The target was a gamma-glutamylcyclotransferase family protein from Chitinibacteraceae, or possibly one domain of it. Its site combined helical surface with neighboring loops and the arginine-bearing end of the chain, and the binder was an antibody Fv.

Target sequence: MSELVFVYGTLKQGCSNHHWMDKAPCLGSASTVAHYALYTIQYPFLYDGQALYPVEGEVYRVSMAGLHKLDILEAHPDDYCRRQIPVRLSDGAVVQAWTYFHPQPTGVLLERGVFEEVRR

Starting design: VH: EVQLVESGGGLVQPGGSLRLSCAASGFTFSSYWMHWVRQAPGKGLEWVASIDPNDGSTSYADSVKGRFTISADTSKNTAYLQMNSLRAEDTAVYYCARDSDRFRWLYLFAYWGQGTLVTVSS VL: DIQMTQSPSSLSASVGDRVTITCRASQSIRAGLAWYQQKPGKAPKLLIYSAIFLQSGVPSRFSGSRSGTDFTLTISSLQPEDFATYYCQQYVDIPTTFGQGTKVEIK

The predicted pose of the binder on its target:
């Protein structure tokens, strides 16, 4: 049984936590249909208390075991909480994908819905 | 077959100086951060200093700032630790380590040399 | 600085035992924790990174887990070559810091 996950932060290809995706197939880049806010310190917080912009990311197909592994990284449900949301793939198709939200973001509010991981 | 070989350890008096070398092979030297981690006899591990050989960026533990200088020579695939104003508490085995991640400094020590002993004693 | 507190400082065990070592971070480090094994006179060897991921070449009897700021290294069935000192390390914040170590001795 497989699930779709939308990733917008350190899980993206080329980012520090991408190995948590365990070579899961990528369906490509996507953006959220709804508008949210991103806050960042060294990693981002997706916050649904402000509707600012669509958030850009990537969609992956993971197993149920893969999803539970991601829950370890995100400390779901005690830290980040996941739910399914509509996201739009680059070909225009809309899919439901699991996405990790944080109810109490910290750090700097991003001006647009794109997270870029930088060296410390 | 990543290999790191430290050299330059020995006995030195307090206030003295010593230069350690870490000869690296089996990887593209400029692509990975290099680190020094030390271990006092019978004690745990302590991070000392780090360098990106690509651009010369460095970081140091507070205990060694101003006394130790990490450097790298990409033409020789070698990292160095210049240790000045040595103190008894600097007595340790000094390990050279390579970071696990290309182009990103994680401070995750995937490969280690065998260490070189520095003894600071009167 | 983030302090890493290991427990126990030492333990005695027999071949075949299940061994559990814990490491507590003084603040959140998410999953940015590594485990190392060190034998006398040798350099440390990386066992586990990102709290739960096995380094290449490490036997599957080693595993890691996380609950909040508490991290556990488990050896499911202790082998003769596993008698060593184990260190945890947080690599989320600078300075990167290690636990004080846990010595695993033959009973």

Binder residues carry the prefix H: for the heavy chain or L: for the light, target residues carry none, and numbering is sequential along each chain. Nothing here was measured: the structures and the effects on binding were all computed, and are plausible estimates at best.

In the starting model, H:D52 and H:D55 of CDR-H2 formed salt bridges with R119, while H:W105 of CDR-H3 lay against R119 and R120. The light chain covered the helical residues H19, W20, K69 and I72, largely through CDR-L2, and L:R30 paired with E74.

For the variant carrying H:D52→Q and H:R104→I, predicted association with the target was disfavored relative to the starting design, which was retained. H:D52 had paired with R119, whereas H:R104 in CDR-H3 had only grazed G14 and E117. The variant could not be placed reliably on the target. Neutral glutamine cannot form a salt bridge, which suggested one cause, but the two replacements could not be judged separately.

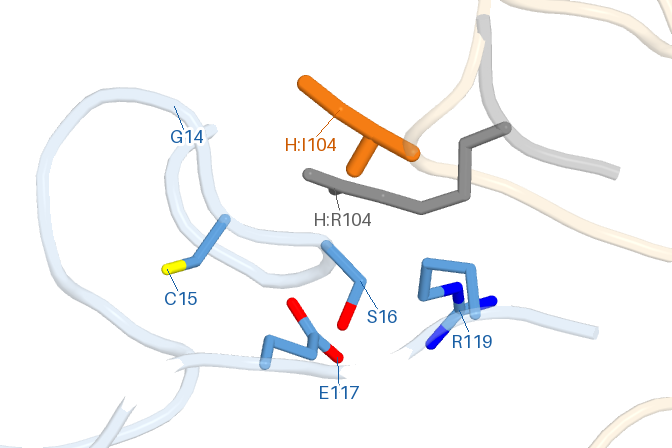
H:R104→I beside G14, C15, S16, E117 and R119, with the old side chain gray, the new one orange and target residues blue. Only one of the repeated predictions is pictured each time, with dashes for its possible hydrogen bonds; a bond that most other predictions lack is treated as absent in the text.

The H:R104→L, L:A31→I and L:D93→T form was predicted to grip the target far less tightly than the starting design. L:A31 in CDR-L1 had rested against W20, while H:R104 and the CDR-L3 residue L:D93 had made only glancing contacts. A branched isoleucine may have crowded W20 where alanine fitted, although no dependable model of the complex emerged to support this.

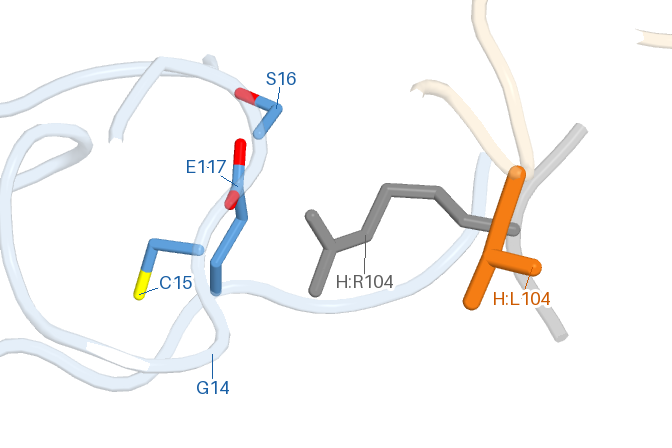
H:R104→L, laid onto the earlier design's pose, with G14, C15, S16 and E117.

When H:W33→Y was made, binding was expected to be far better, and this variant became the best design so far. The tryptophan in CDR-H1 had made no consistent target contact, but the tyrosine lay against R120, and H:Y107 gained a hydrogen bond to the R120 backbone. The smaller ring perhaps let the end of the target settle more snugly against the heavy chain. That apparently outweighed losing the H:D55 salt bridge to R119 and the contact between L:I52 and I72.

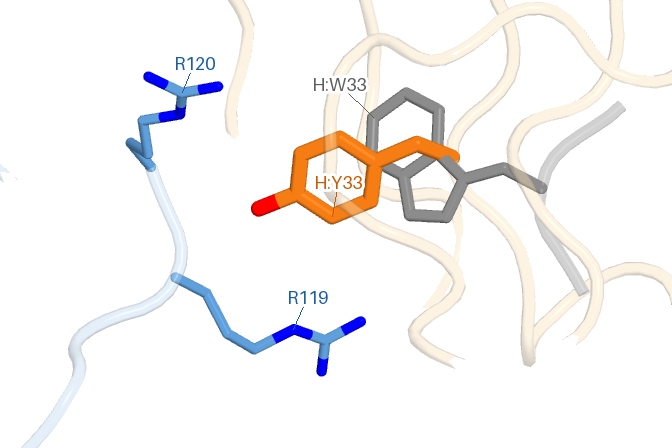
H:W33→Y with R119 and R120.

Swapping in H:D52→Q, L:R30→T and L:F53→L left a much weaker predicted binder than the best design so far. Each original residue had been engaged. H:D52 paired with R119; L:R30 in CDR-L1 paired with E74, hydrogen-bonded to T10 and leaned on Y43; and L:F53 in CDR-L2 covered H19, W20 and K69. The new arrangement was uncertain, but removing complementary charges along with a broad aromatic face plausibly weakened the hold of both chains.

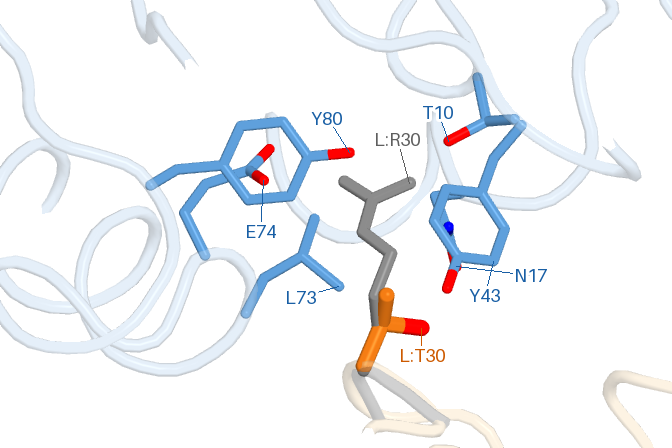
L:R30→T, laid onto the earlier design's pose, with T10, N17, Y43, L73, E74 and Y80.

With H:R104→Y alone, modelled association was strongly disfavored relative to the best design so far. The arginine had no stable partner on the target, whereas the tyrosine reached C15, S16, E117 and R119. H:W105 also gained a hydrogen bond to the S16 backbone, and H:L106 met R120. However, H:D52 lost its salt bridge, and H:W105 lost its packing against E117 and R119. The new contacts seemed to have displaced more valuable ones.

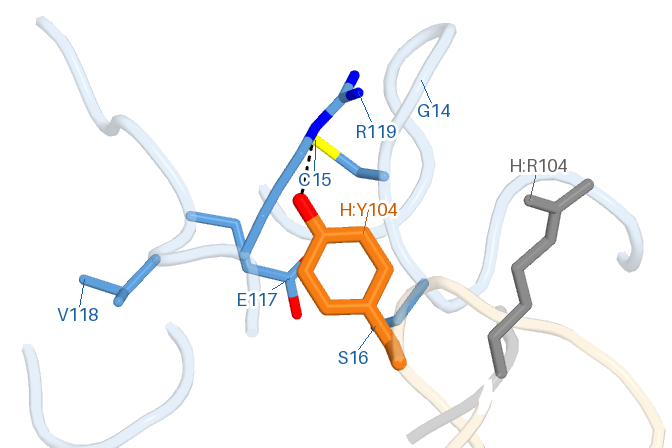
H:R104→Y with G14, C15, S16, E117, V118 and R119, the old binder laid onto the new pose.

The H:N54→S and L:V92→L form was computed to grip more tightly, and both replacements were carried forward. In CDR-L3, leucine kept valine's backbone hydrogen bond to R120, added one to Q42 and reached the ring of Y43, as a longer hydrophobic side chain might. In CDR-H2, serine brushed R119 where asparagine had made no lasting contact. L:R30 lost its hydrogen bond to T10. The leucine offered the more visible explanation, but neither replacement was tried alone.

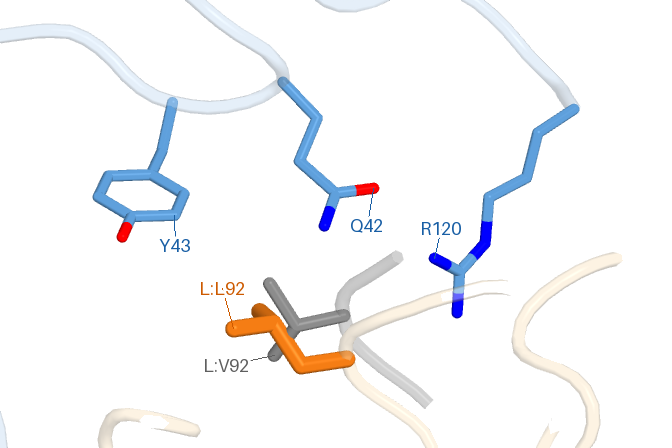
L:V92→L with Q42, Y43 and R120.

When H:F103→P, L:L92→S and L:D93→N were made, binding was expected to be far poorer than for the best design so far. H:F103 in CDR-H3 had lain across G14, C15 and S16, L:L92 had engaged Q42, Y43 and R120, and L:D93 had skimmed Q42 and R120. No trustworthy placement was found for the variant. Proline and serine offer less nonpolar surface than the residues they replaced, and proline restricts the backbone, so several causes were possible.

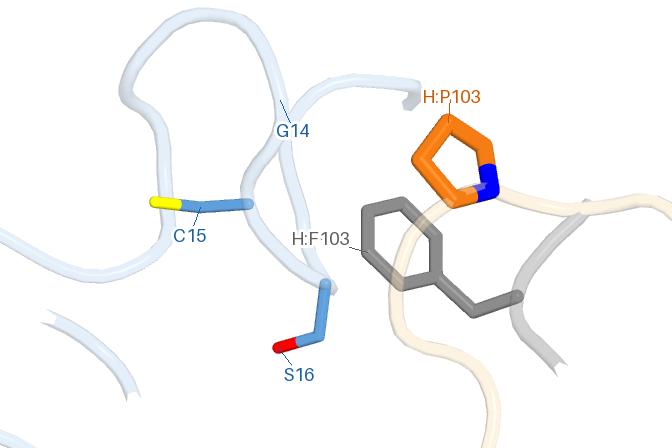
H:F103→P with G14, C15 and S16.

Swapping in H:D52→T left a weaker predicted binder, and the aspartate stayed. Threonine lost the salt bridge to R119 and found no regular contact in its place. H:W105 also came away from E117 and R120, and the H:L106 backbone lost its hydrogen bond to R120. This single replacement suggested that the charge pair helped position the target's tail for CDR-H3.

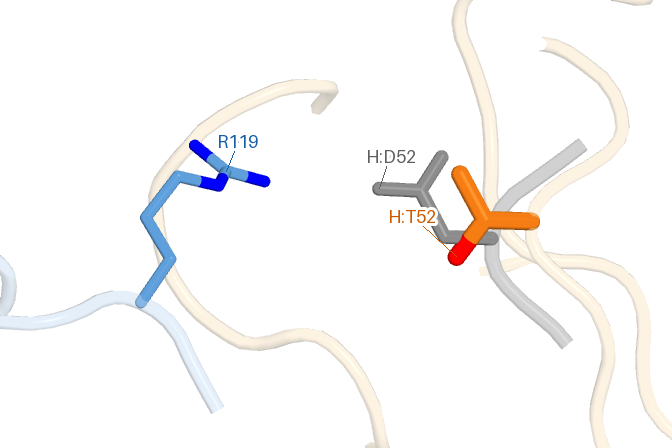
H:D52→T with R119.

For the variant carrying H:R104→Y, now on a background containing H:S54 and L:L92, predicted association was again strongly disfavored. The arginine still had no persistent target contact, and this time the complex could not be modelled with confidence. The contacts therefore did not explain the loss.

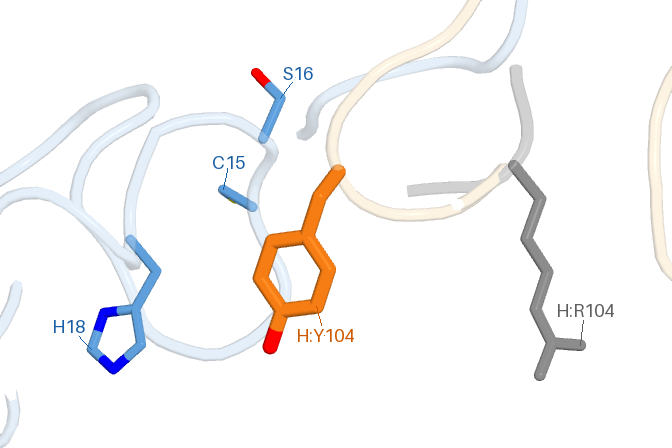
H:R104→Y, laid onto the earlier design's pose, with C15, S16 and H18.

The H:Y107→F, L:Y49→D and L:L92→Q form was predicted to grip more tightly and became the best design so far. In CDR-H3, phenylalanine kept the ring against R120 but, lacking a hydroxyl, gave up the hydrogen bond to its backbone. L:Q92 retained the backbone hydrogen bond to R120 while losing Q42 and Y43. The framework residue L:D49, like the tyrosine before it, only grazed H19. Meanwhile, H:R104 came close to the similarly charged R119. These changes did not account for the improvement, and no one replacement could be credited.

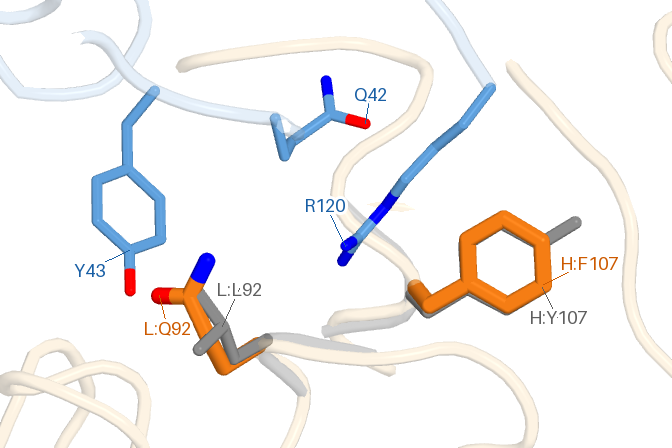
L:L92→Q and H:Y107→F with Q42, Y43 and R120.

When H:L106→Y was made, binding was expected to be far poorer than for that design. The CDR-H3 leucine had hydrogen-bonded to R120 through its backbone. Tyrosine has the same backbone atoms, so its bulk may have kept the loop from presenting them, although the variant's position on the target was too uncertain to tell.

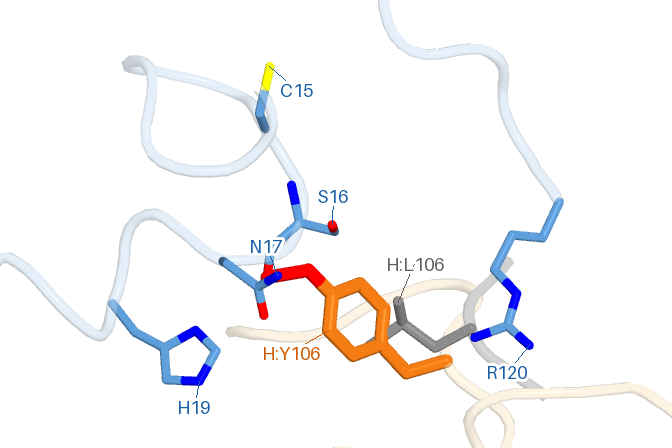
H:L106→Y with C15, S16, N17, H19 and R120.

Swapping in H:R104→Y and H:F107→E left a much weaker computed binder than the best design so far. Tyrosine removed the like-charge pairing and spread over C15, S16, E117, V118 and R119. Glutamate exchanged ring packing for a salt bridge with R120, and H:W105 gained a hydrogen bond to the S16 backbone. Yet H:Y33 parted from R120, and both H:D52 and H:D55, whose pairing had by now returned, lost their salt bridges to R119. Locally attractive chemistry had apparently disrupted the wider hold on the tail.

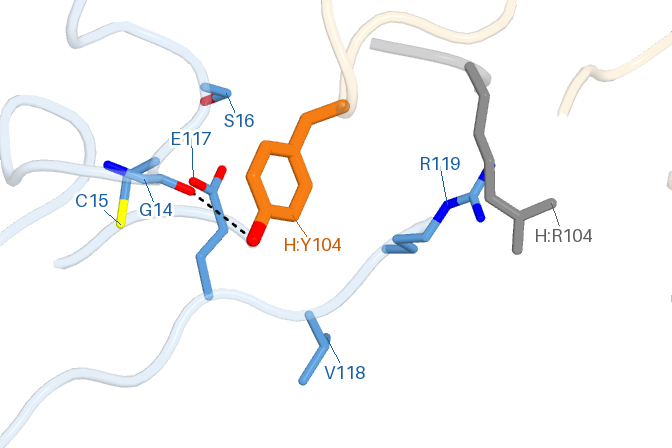
H:R104→Y with G14, C15, S16, E117, V118 and R119, the old binder laid onto the new pose.

For the variant carrying H:F103→P and H:R104→Y, modelled association was disfavored relative to the best design so far. Proline only skimmed G14, C15 and S16, which phenylalanine had covered. Tyrosine again replaced the charge near R119 with packing from C15 and S16 across to E117, V118 and R119. Although H:W105 bonded to the S16 backbone and H:L106 settled against R120, H:Y33 lost R120 and H:W105 lost E117 and R119. Once more, tyrosine seemed to compete with its neighbors for the tail.

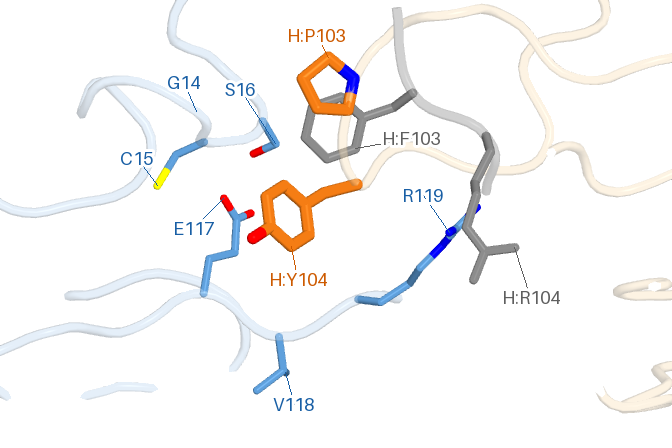
H:R104→Y and H:F103→P with G14, C15, S16, E117, V118 and R119, the old binder laid onto the new pose.

The H:R102→L and H:R104→Y form was predicted to grip far less tightly and was set aside. H:R102 in CDR-H3 had rested against H19, and H:R104 had lain near R119, but the new contacts could not be established. Because the tyrosine alone had caused large predicted losses in earlier designs, little could be inferred about the leucine.

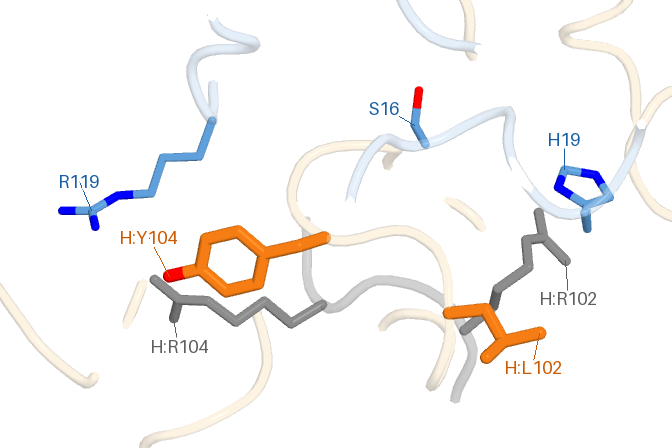
H:R104→Y and H:R102→L, laid onto the earlier design's pose, with S16, H19 and R119.

When L:S28→F and L:F53→L were made, binding was expected to be far poorer than for the best design so far. L:S28 in CDR-L1 had no regular target partner, whereas L:F53 spanned H19, W20 and K69. Leucine may have been a poor substitute for a flat ring on that surface. However, the variant had no reliable bound structure, and the added bulk at L:28 could also have contributed.

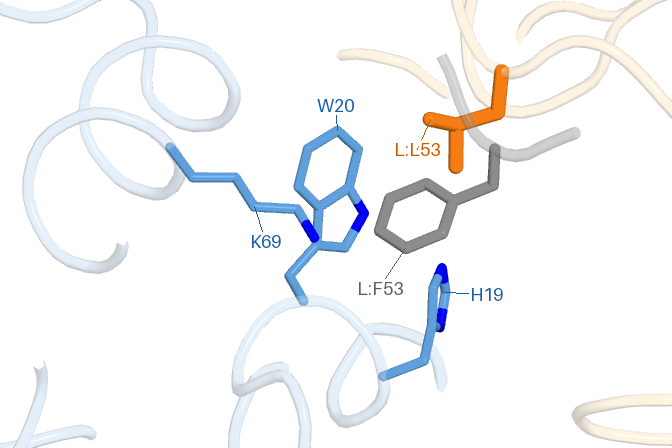
L:F53→L with H19, W20 and K69.

Swapping in H:F107→E alone left a much weaker predicted binder, so phenylalanine stayed. Glutamate formed a salt bridge with R120 where the ring had packed, but H:D55 lost its bridge to R119, and H:F103 exchanged G14 and C15 for H19. R120 appeared better served here by an aromatic face than by an opposite charge, perhaps because burying a carboxylate means stripping away its water.

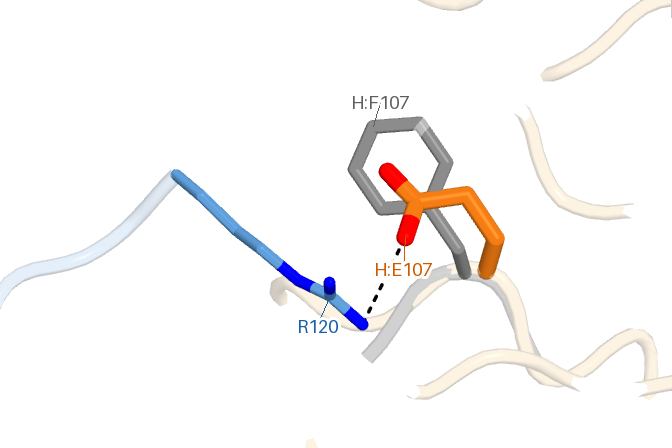
H:F107→E with R120.

The best design overall carried H:W33→Y, H:N54→S, H:Y107→F, L:Y49→D and L:V92→Q. It was predicted to bind far better than the starting design, and its interface was modelled with confidence.

Final design: VH: EVQLVESGGGLVQPGGSLRLSCAASGFTFSSYYMHWVRQAPGKGLEWVASIDPSDGSTSYADSVKGRFTISADTSKNTAYLQMNSLRAEDTAVYYCARDSDRFRWLFLFAYWGQGTLVTVSS VL: DIQMTQSPSSLSASVGDRVTITCRASQSIRAGLAWYQQKPGKAPKLLIDSAIFLQSGVPSRFSGSRSGTDFTLTISSLQPEDFATYYCQQYQDIPTTFGQGTKVEIK

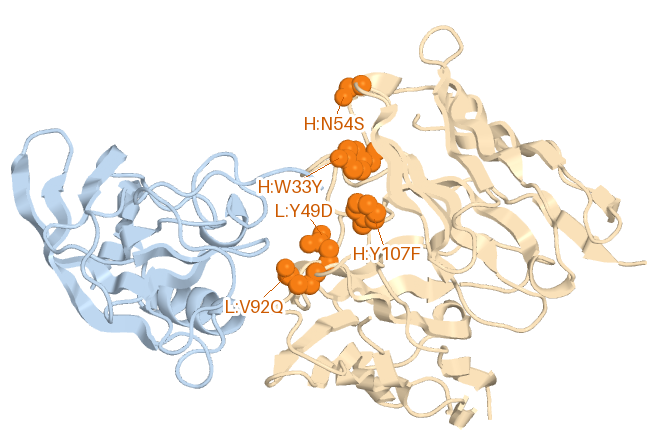
The whole final complex, with the target pale blue, the binder pale orange and side chains that differ from the start as orange spheres.

The predictions favored, above all, a binder that enclosed the target's terminal arginines, each in its own way. R119 was best served by acidic side chains at H:52 and H:55, with direct evidence for H:D52. R120 suited aromatic neighbors, namely H:Y33, H:W105 and H:F107, together with backbone hydrogen bonds from H:L106, L:Y91 and L:Q92. Tyrosine in place of tryptophan at H:33 gave the clearest predicted gain. Elsewhere, the favored designs kept H:F103 over G14 to S16, L:F53 over H19, W20 and K69, a small L:A31 beside W20, and a positive L:R30 opposite E74, although these positions were changed only in combination.

The predictions argued against removing the charge at H:52, placing tyrosine at H:104 or H:106, and trading the ring at H:107 for glutamate. Every variant lacking H:R104 fared worse, despite that residue's sparse contacts. On this target, new contacts were best avoided when they came at the cost of the overall hold on R119 and R120.